Target, a bacterial toxin YdaT domain-containing protein from Burkholderiales: MQVKSQKTKLALMAHYVDQWRERAGSRETVAVAIVETHVAAGFNTRAKLHFDTQGDAFTLAKNAADRIFRWLDDKTKDGNFMPPNFEDSILLAMPEDLRLGYLNEWLRLFGMAAKGLHDSSESATPSQLLPGLIKESSEATLALASLPEDPTTAQLDAADLEFAEAIEELRKGRAALQAKRKLRAVA

Starting binder: MSRRRRREDEREYLFFKRMVQYFERRFEEYEEENPGPDENDPEYKREARRYRYALRMYRYSRRRYKRR

Computed backbone of the complex, before any changes:
């Protein structure tokens, strides 16, 4: 079932990859990172998606960028779709903040969220936790304050999501406190 | 002929110069967020490999373009 306001999965990925391209300064730099990850993960063989690694580095980067960004172009829906197994290579190569942004926006359709396996809440210092807690709590407060008197379902859903994110940051804080208690009990 | 070759060498040099600047910035951001980084962290390894690759290509393309 498709929500009217949500991008297709491919368009969503392209949106986050475009943010990455803007940070990186070129399609080719993004493509180099993706191909490095793809090859290092063994996906040339396992996923049967081959990227050349021998030859002129400039040409290799240009060819990879052309291939990858053509796949991400949602406007070309005539059978030249990105192979599903290539998604792993893109997501693994992405900066973590963009990867989480994509995954969380996509999973919202299913009422689910993603977090990193190396979630810093279990090993995080107070200074590492504080920025996220302040940011998400402030965003939830602003979302609530910004609701009109008669909000739409979409406005209510957006505000509820900001609260869910703030609650998650609070949960991380509690987990970090419990981890510190366990270390003292062992000592 | 040599003018075309020099334009191509300049294009490649500038391309890898921008690439190494990006990956260097990524590596600095990683170290800033992770003081005393775990060199066995897969993300550290990926960023380090990309930076080293870009640096090699930048040095190679620079030498070729700025030869003599």
């Amino acid at each position: 079932m498709q929500v009217k306001s949500q991008k297709t999965k491919l368009a969503l990925m392209a949106h986050y990859v475009d943010q990455w391209r803007e940070r990186a300064g070129s399609r080719e730099t993004v493509a180099v990172a993706i191909v490095e990850t793809h090859v290092a993960a063994g996906f040339n063989t396992r996923a049967k998606l081959h990227f050349d690694t021998q030859g002129d580095a400039f040409t290799l980067a240009k060819n990879a960028a052309d291939r990858i960004f053509r796949w991400l172009d949602d406007k070309t829906k005539d059978g030249n779709f990105m192979p599903p197994n290539f998604e792993d290579s893109i997501l693994l190569a992405m900066p973590e903040d963009l990867r989480l942004g994509y995954l969380n926006e996509w999973l919202r359709l299913f009422g689910m969220a993603a977090k990193g396996l190396h979630d810093s809440s279990e090993s995080a210092t107070p200074s590492q936790l504080l920025p996220g807690l302040i940011k998400e709590s402030s965003e939830a407060t602003l979302a609530l304050a910004s609701l009109p008197e008669d909000p739409t379902t979409a406005q209510l859903d957006a505000a509820d999501l900001e609260f869910a994110e703030a609650i998650e940051e609070l949960r991380k804080g509690r987990a970090a406190l419990q981890a510190k208690r366990k270390l003292r009990a062992v000592a | 002929m040599s003018r075309r070759r020099r334009r191509e060498d300049e294009r490649e040099y500038l391309f890898f110069k921008r690439m190494v600047q990006y990956f260097e910035r990524r590596f600095e951001e990683y170290e800033e967020e992770n003081p005393g980084p775990d060199e066995n962290d897969p993300e550290y390894k990926r960023e380090a490999r990309r930076y080293r690759y870009a640096l090699r290509m930048y040095r190679y393309s620079r030498r070729r373009y700025k030869r003599r």

Every structure and binding outcome here is a prediction from a modeled interface, not a measurement.

## Mutant 1: R11V+R49N

The binder's Arg11, in helix 1, rests against the target's Phe58, while Arg49, in helix 2, forms a salt bridge with the target's Glu36. With R11V+R49N, predicted binding gets much worse, and the starting design remains the incumbent. No reliable pose emerges. Both replacements are shorter and uncharged, so lost reach or lost charge could be responsible.

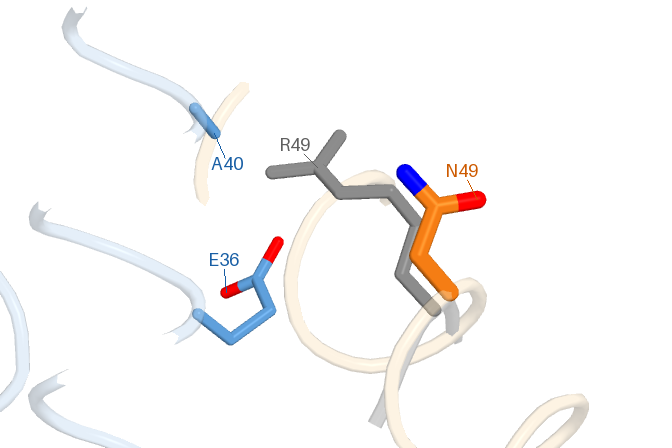
R49N overlaid on the earlier pose near the target's Glu36 and Ala40, with the old side chain gray, the new one orange and target residues blue. Each close-up shows one of several predicted models, with close polar atoms joined by dashes; the text follows the consensus of the predictions, so the two can differ.

## Mutant 2: F16W+Y51F

Phe16, in binder helix 1, lies on the target's Ala57 and Phe58; Tyr51, in helix 2, has no lasting target contact. Per the model, F16W+Y51F probably impairs recognition severely. The binder cannot be placed with confidence. Crowding by the larger indole is a plausible cause, though Tyr51 could matter to the binder's own fold.

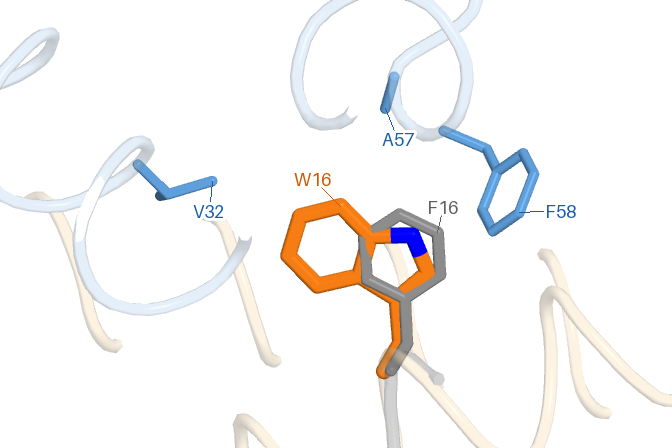
F16W overlaid on the earlier pose, with the target's Val32, Ala57 and Phe58.

## Mutant 3: F16Y+R26K

Phe16 changes again, now alongside Arg26, a helix 1 residue leaning on the target's Pro95. In the prediction, the F16Y+R26K change seems to hurt badly. Again the pose is uncertain. Both substitutions look conservative, but a hydroxyl may be costly against the nonpolar Ala57 and Phe58. The lysine's share is unknown.

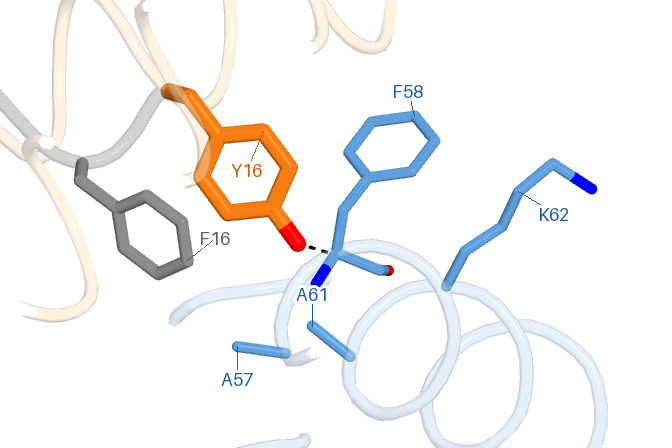
F16Y with the target's Ala57, Phe58, Ala61 and Lys62.

## Mutant 4: R26E+R50I

Arg26 sits on the target's Pro95. Arg50, in helix 2, covers the target's Ala33, pairs with Glu36 and hydrogen-bonds to Thr37. For the binder carrying R26E+R50I, the modeled association is favored over the incumbent's, and both substitutions carry forward.

Glu26 only grazes the target's Arg23 and Pro95, and Ile50 keeps just the Ala33 contact. Elsewhere, the binder's Arg46 gains a hydrogen bond to the backbone of the target's Leu92, Arg49 reaches Ala40, and Tyr53 meets Glu36. A compact hydrophobe may let helix 2 seat better, although the credit cannot be divided between the substitutions.

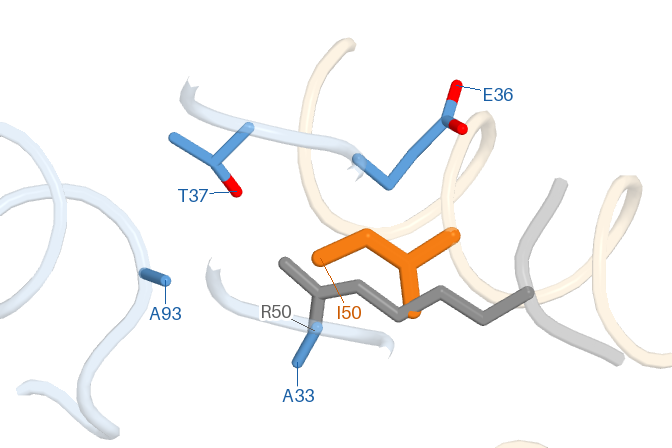
R50I with the target's Ala33, Glu36, Thr37 and Ala93.

## Mutant 5: P35Q+E43W

Pro35, in the binder's loop, brushes the target's Ser123 and Gln128, and Glu43, in helix 2, lies near the target's like-charged Glu96. Predicted affinity following P35Q+E43W turns out far lower. Gln35 remains peripheral, Trp43 only skims the target's Met94, Pro95 and Glu96, and the binder's Phe23 loses the target's Ala33. Removing the repulsion brings little new packing, and losing the proline may loosen the link between the helices.

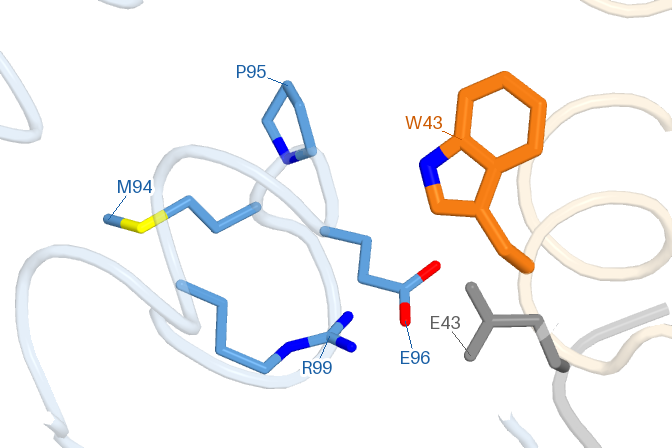
E43W with the target's Met94, Pro95, Glu96 and Arg99.

## Mutant 6: R46H

Arg46, in binder helix 2, lies along the target's Thr37 and Leu92 and hydrogen-bonds to the Leu92 backbone, close to the positive Arg99. The binder bearing R46H is predicted to engage the target less tightly than the incumbent does. His46 touches and hydrogen-bonds to Thr37 but no longer reaches Leu92. Arginine's reach apparently outweighs the cost of a nearby like charge.

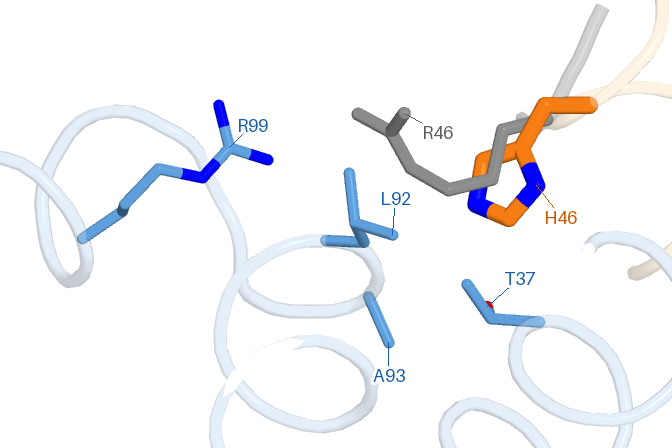
R46H with the target's Thr37, Leu92, Ala93 and Arg99.

## Mutant 7: E12M+Y22H

In binder helix 1, Glu12 touches the target's Phe58 beside the acidic Asp56. Tyr22 hydrogen-bonds to the target's Trp20 and nestles against Arg23, Ala24 and Thr29. When it comes to E12M+Y22H, computed binding gets much worse, with no trustworthy pose. Methionine should relieve a repulsion, so I suspect the histidine, which is probably too short to reproduce tyrosine's contacts.

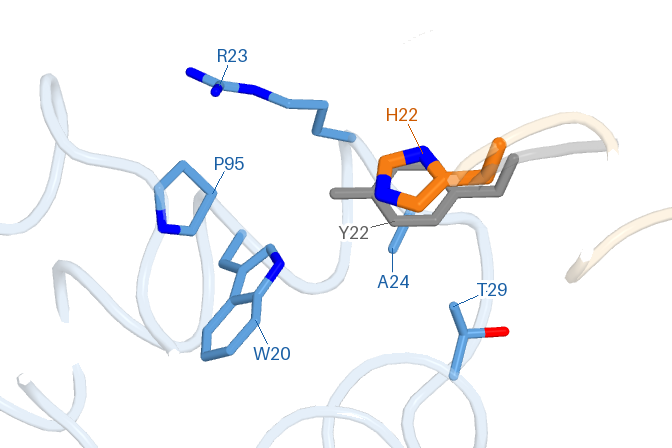
Y22H with the target's Trp20, Arg23, Ala24, Thr29 and Pro95.

## Mutant 8: E43Y+R46S

The binder's Glu43 neighbors the target's Glu96, and Arg46 spans the target's Thr37 and Leu92. Per the model, E43Y+R46S probably impairs recognition. Tyr43 makes only glancing contacts around the target's Pro95, and Ser46 manages just a hydrogen bond to Thr37. As with histidine, shortening residue 46 forfeits Leu92, which may account for the decline.

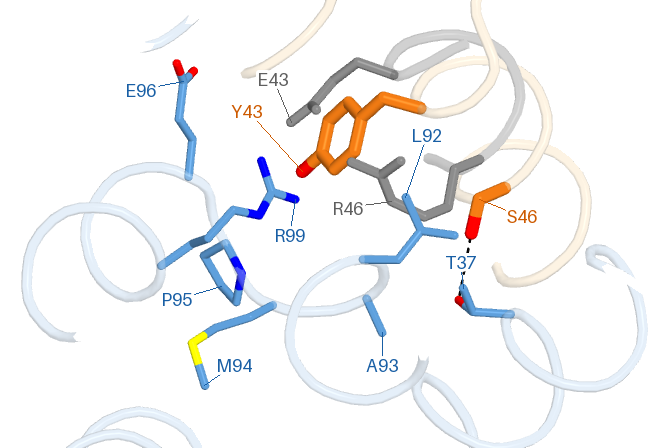
R46S and E43Y with the target's Thr37, Leu92 through Glu96, and Arg99.

## Mutant 9: F16Q+I50A

The binder's Phe16 covers the target's Ala57 and Phe58, and Ile50 covers Ala33. The F16Q+I50A change seems to hurt predicted binding greatly. The model finds no dependable pose. Each helix gives up nonpolar surface, and either loss could be the cause.

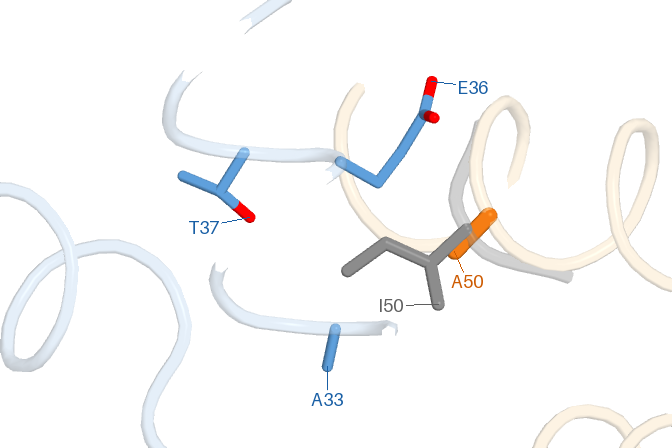
I50A overlaid on the earlier pose, with the target's Ala33, Glu36 and Thr37.

## Mutant 10: E12K

The binder's Glu12 rests on the target's Phe58, with its carboxylate near Asp56. For the binder carrying E12K, the predicted association is favored, making it the new incumbent. Lys12 keeps the Phe58 contact and forms a salt bridge with Asp56. With only one substitution, the inference is straightforward: a repulsion becomes an attraction, while the aliphatic stem still lies against the ring.

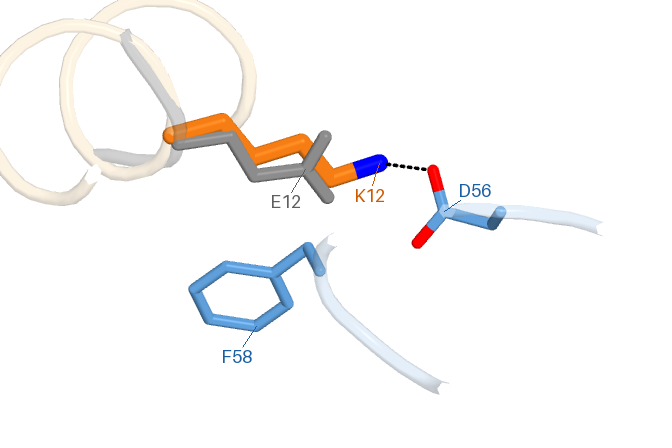
E12K with the target's Asp56 and Phe58.

## Mutant 11: F23E

Phe23, in binder helix 1, sits over the target's Thr29 and Ala33. Computed affinity following F23E turns out lower. Glu23 scarcely reaches Thr29 and loses Ala33, although the binder's Phe15 now touches Thr29. These small, uncharged target residues probably suit a broad nonpolar ring better than a carboxylate.

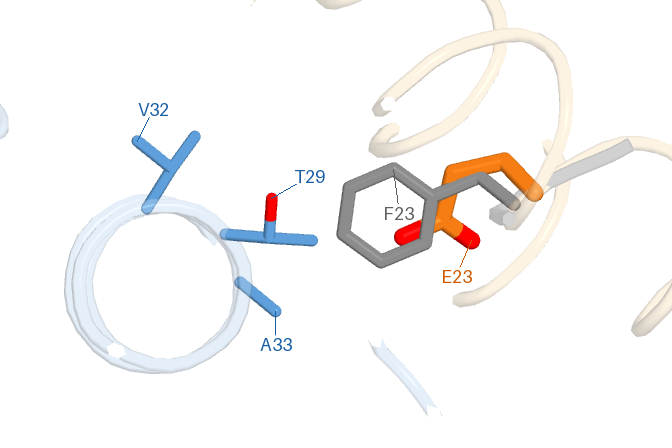
F23E with the target's Thr29, Val32 and Ala33.

## Mutant 12: E33R+M57N

The binder's Glu33, in helix 1, just brushes the target's Ser120, and Met57, in helix 2, rests on the target's Ala57. The binder bearing E33R+M57N is expected to engage the target more tightly than the incumbent does, so both substitutions stay. Arg33 has no persistent target contact, and Asn57 only grazes Ala57. The contacts do not explain this gain.

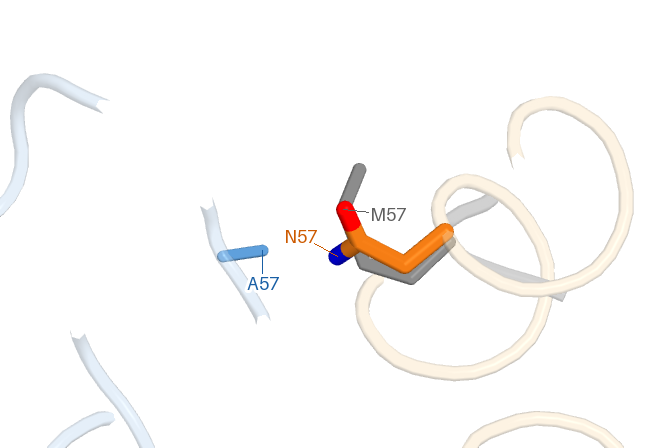
M57N with the target's Ala57.

## Mutant 13: M19T+Y53F

Met19, in binder helix 1, lies against the target's Thr29 and Val32; Tyr53, in helix 2, meets Val32 and Glu36. When it comes to M19T+Y53F, predicted binding stays about where it was, and the incumbent is kept. Phe53 preserves the tyrosine's contacts, suggesting the hydroxyl is dispensable. Thr19 loses Val32 but hydrogen-bonds to Thr29, which the binder's Phe15 now also touches, so the changes may cancel.

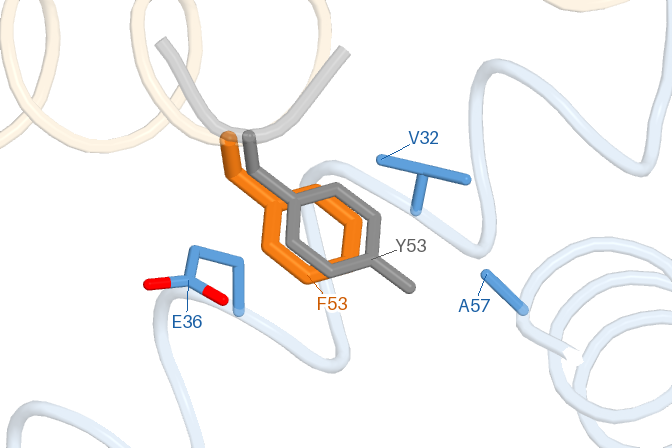
Y53F with the target's Val32, Glu36 and Ala57.

## Mutant 14: F15H+F16L

In binder helix 1, Phe15 contacts the target's Glu28, Phe58 and Ala61, while Phe16 covers Ala57 and Phe58. Per the model, F15H+F16L probably impairs recognition. His15 hydrogen-bonds to Glu28 but loses Ala61, and Leu16 hardly reaches its partners. The binder's Met19, Phe23 and Asn57 gain packing, but Arg11 leaves Phe58 and Lys12 loses its salt bridge. The paired rings may hold this end of the helix in place.

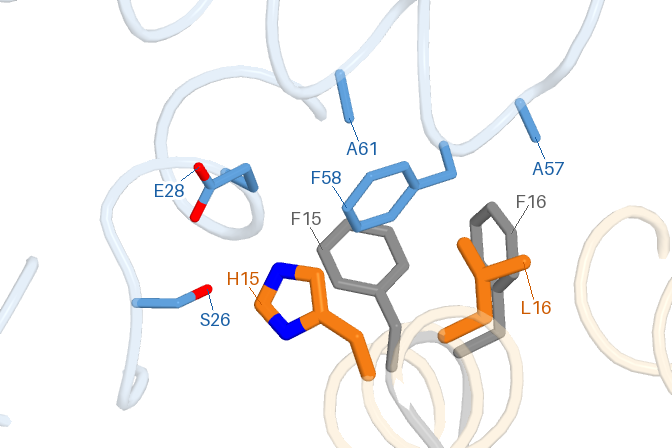
F15H and F16L with the target's Ser26, Glu28, Ala57, Phe58 and Ala61.

## Mutant 15: F16L+R49K

Here the binder's Phe16, on the target's Ala57 and Phe58, changes along with Arg49, which pairs with Glu36 and touches Ala40. In the model, F16L+R49K seems to hurt severely, leaving no convincing pose. Leu16 allowed a pose in the previous mutant, which hints that lysine's charge cannot stand in for the guanidinium at 49, though that is not tested alone.

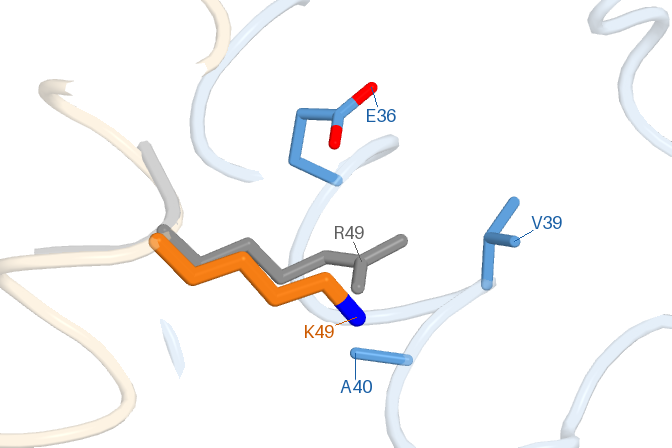
R49K overlaid on the earlier pose, with the target's Glu36, Val39 and Ala40.

## Mutant 16: R11K

The binder's Arg11 leans on the target's Phe58. For the binder carrying R11K, the modeled association is on par with the incumbent's, and arginine stays. Lys11 makes the same contact, so either long, basic side chain appears to serve.

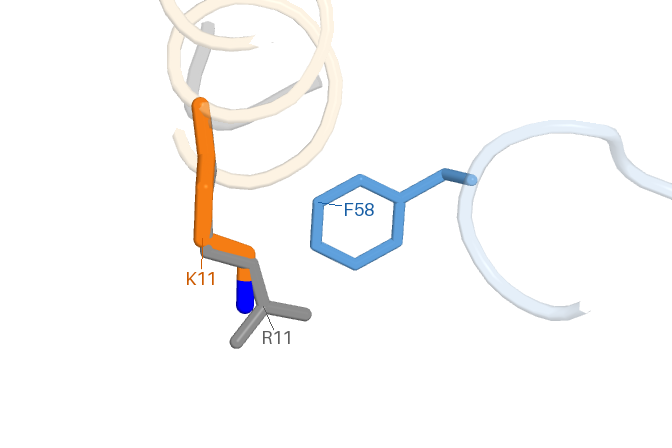
R11K with the target's Phe58.

## Mutant 17: N57I

The binder's Asn57 is only just in contact with the target's Ala57. Predicted affinity following N57I turns out essentially unchanged, and asparagine is retained. Ile57 restores the packing that methionine had, without benefit, suggesting that this contact contributes little.

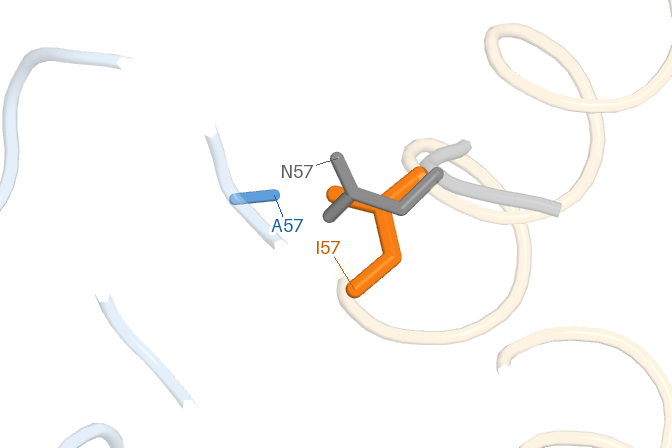
N57I with the target's Ala57.

## Mutant 18: Y22I+R49H

The binder's Tyr22 hydrogen-bonds to the target's Trp20 amid Arg23, Ala24 and Thr29, and Arg49 engages Glu36 and Ala40. The binder bearing Y22I+R49H is predicted to engage the target far less tightly than the incumbent does. Ile22 keeps Ala24 and Thr29 but loses Trp20 and Arg23. His49 trades the salt bridge for a hydrogen bond and loses Ala40. The binder's Phe23 picks up the target's Val32, apparently too little to offset two weakened anchors.

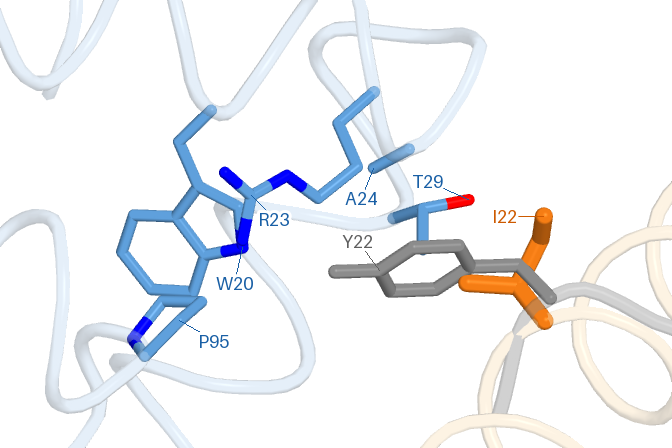
Y22I with the target's Trp20, Arg23, Ala24, Thr29 and Pro95.

## What the target wants

The best design carries E12K+R26E+E33R+R50I+M57N. It has a confidently modeled interface and is predicted to bind far better than the start.

Final binder: MSRRRRREDERKYLFFKRMVQYFEREFEEYEERNPGPDENDPEYKREARIYRYALRNYRYSRRRYKRR

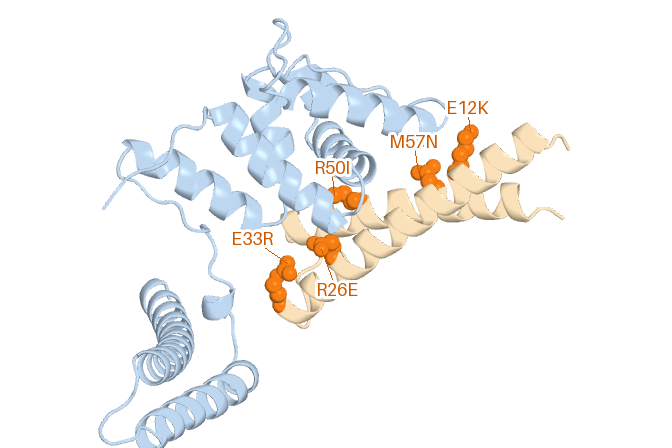
The final complex, with the target pale blue, the binder pale orange and side chains that differ from the start as orange spheres.

On binder helix 1, the predictions favor phenylalanines at 15 and 16 around the target's Phe58, tyrosine at 22 reaching Trp20, and a nonpolar ring at 23 over Thr29 and Ala33. Lysine at 12 complements the target's Asp56, and either arginine or lysine suits 11.

On helix 2, they favor arginine at 46 to reach the target's Leu92 backbone, arginine at 49 to pair with Glu36, and an aromatic ring at 53 on Val32. Isoleucine at 50 fits over Ala33, though its gain is shared with R26E. Position 57 accepts asparagine or isoleucine, and 19 appears to tolerate threonine.

The predictions argue against an acid at binder position 12 or 23, a shorter side chain at 46, and, less clearly, a bulky aromatic at 43. Every mutant replacing Phe16, Tyr22 or Arg49 also fares worse. Each carries a second substitution, so the blame is uncertain, but those residues look safest left alone.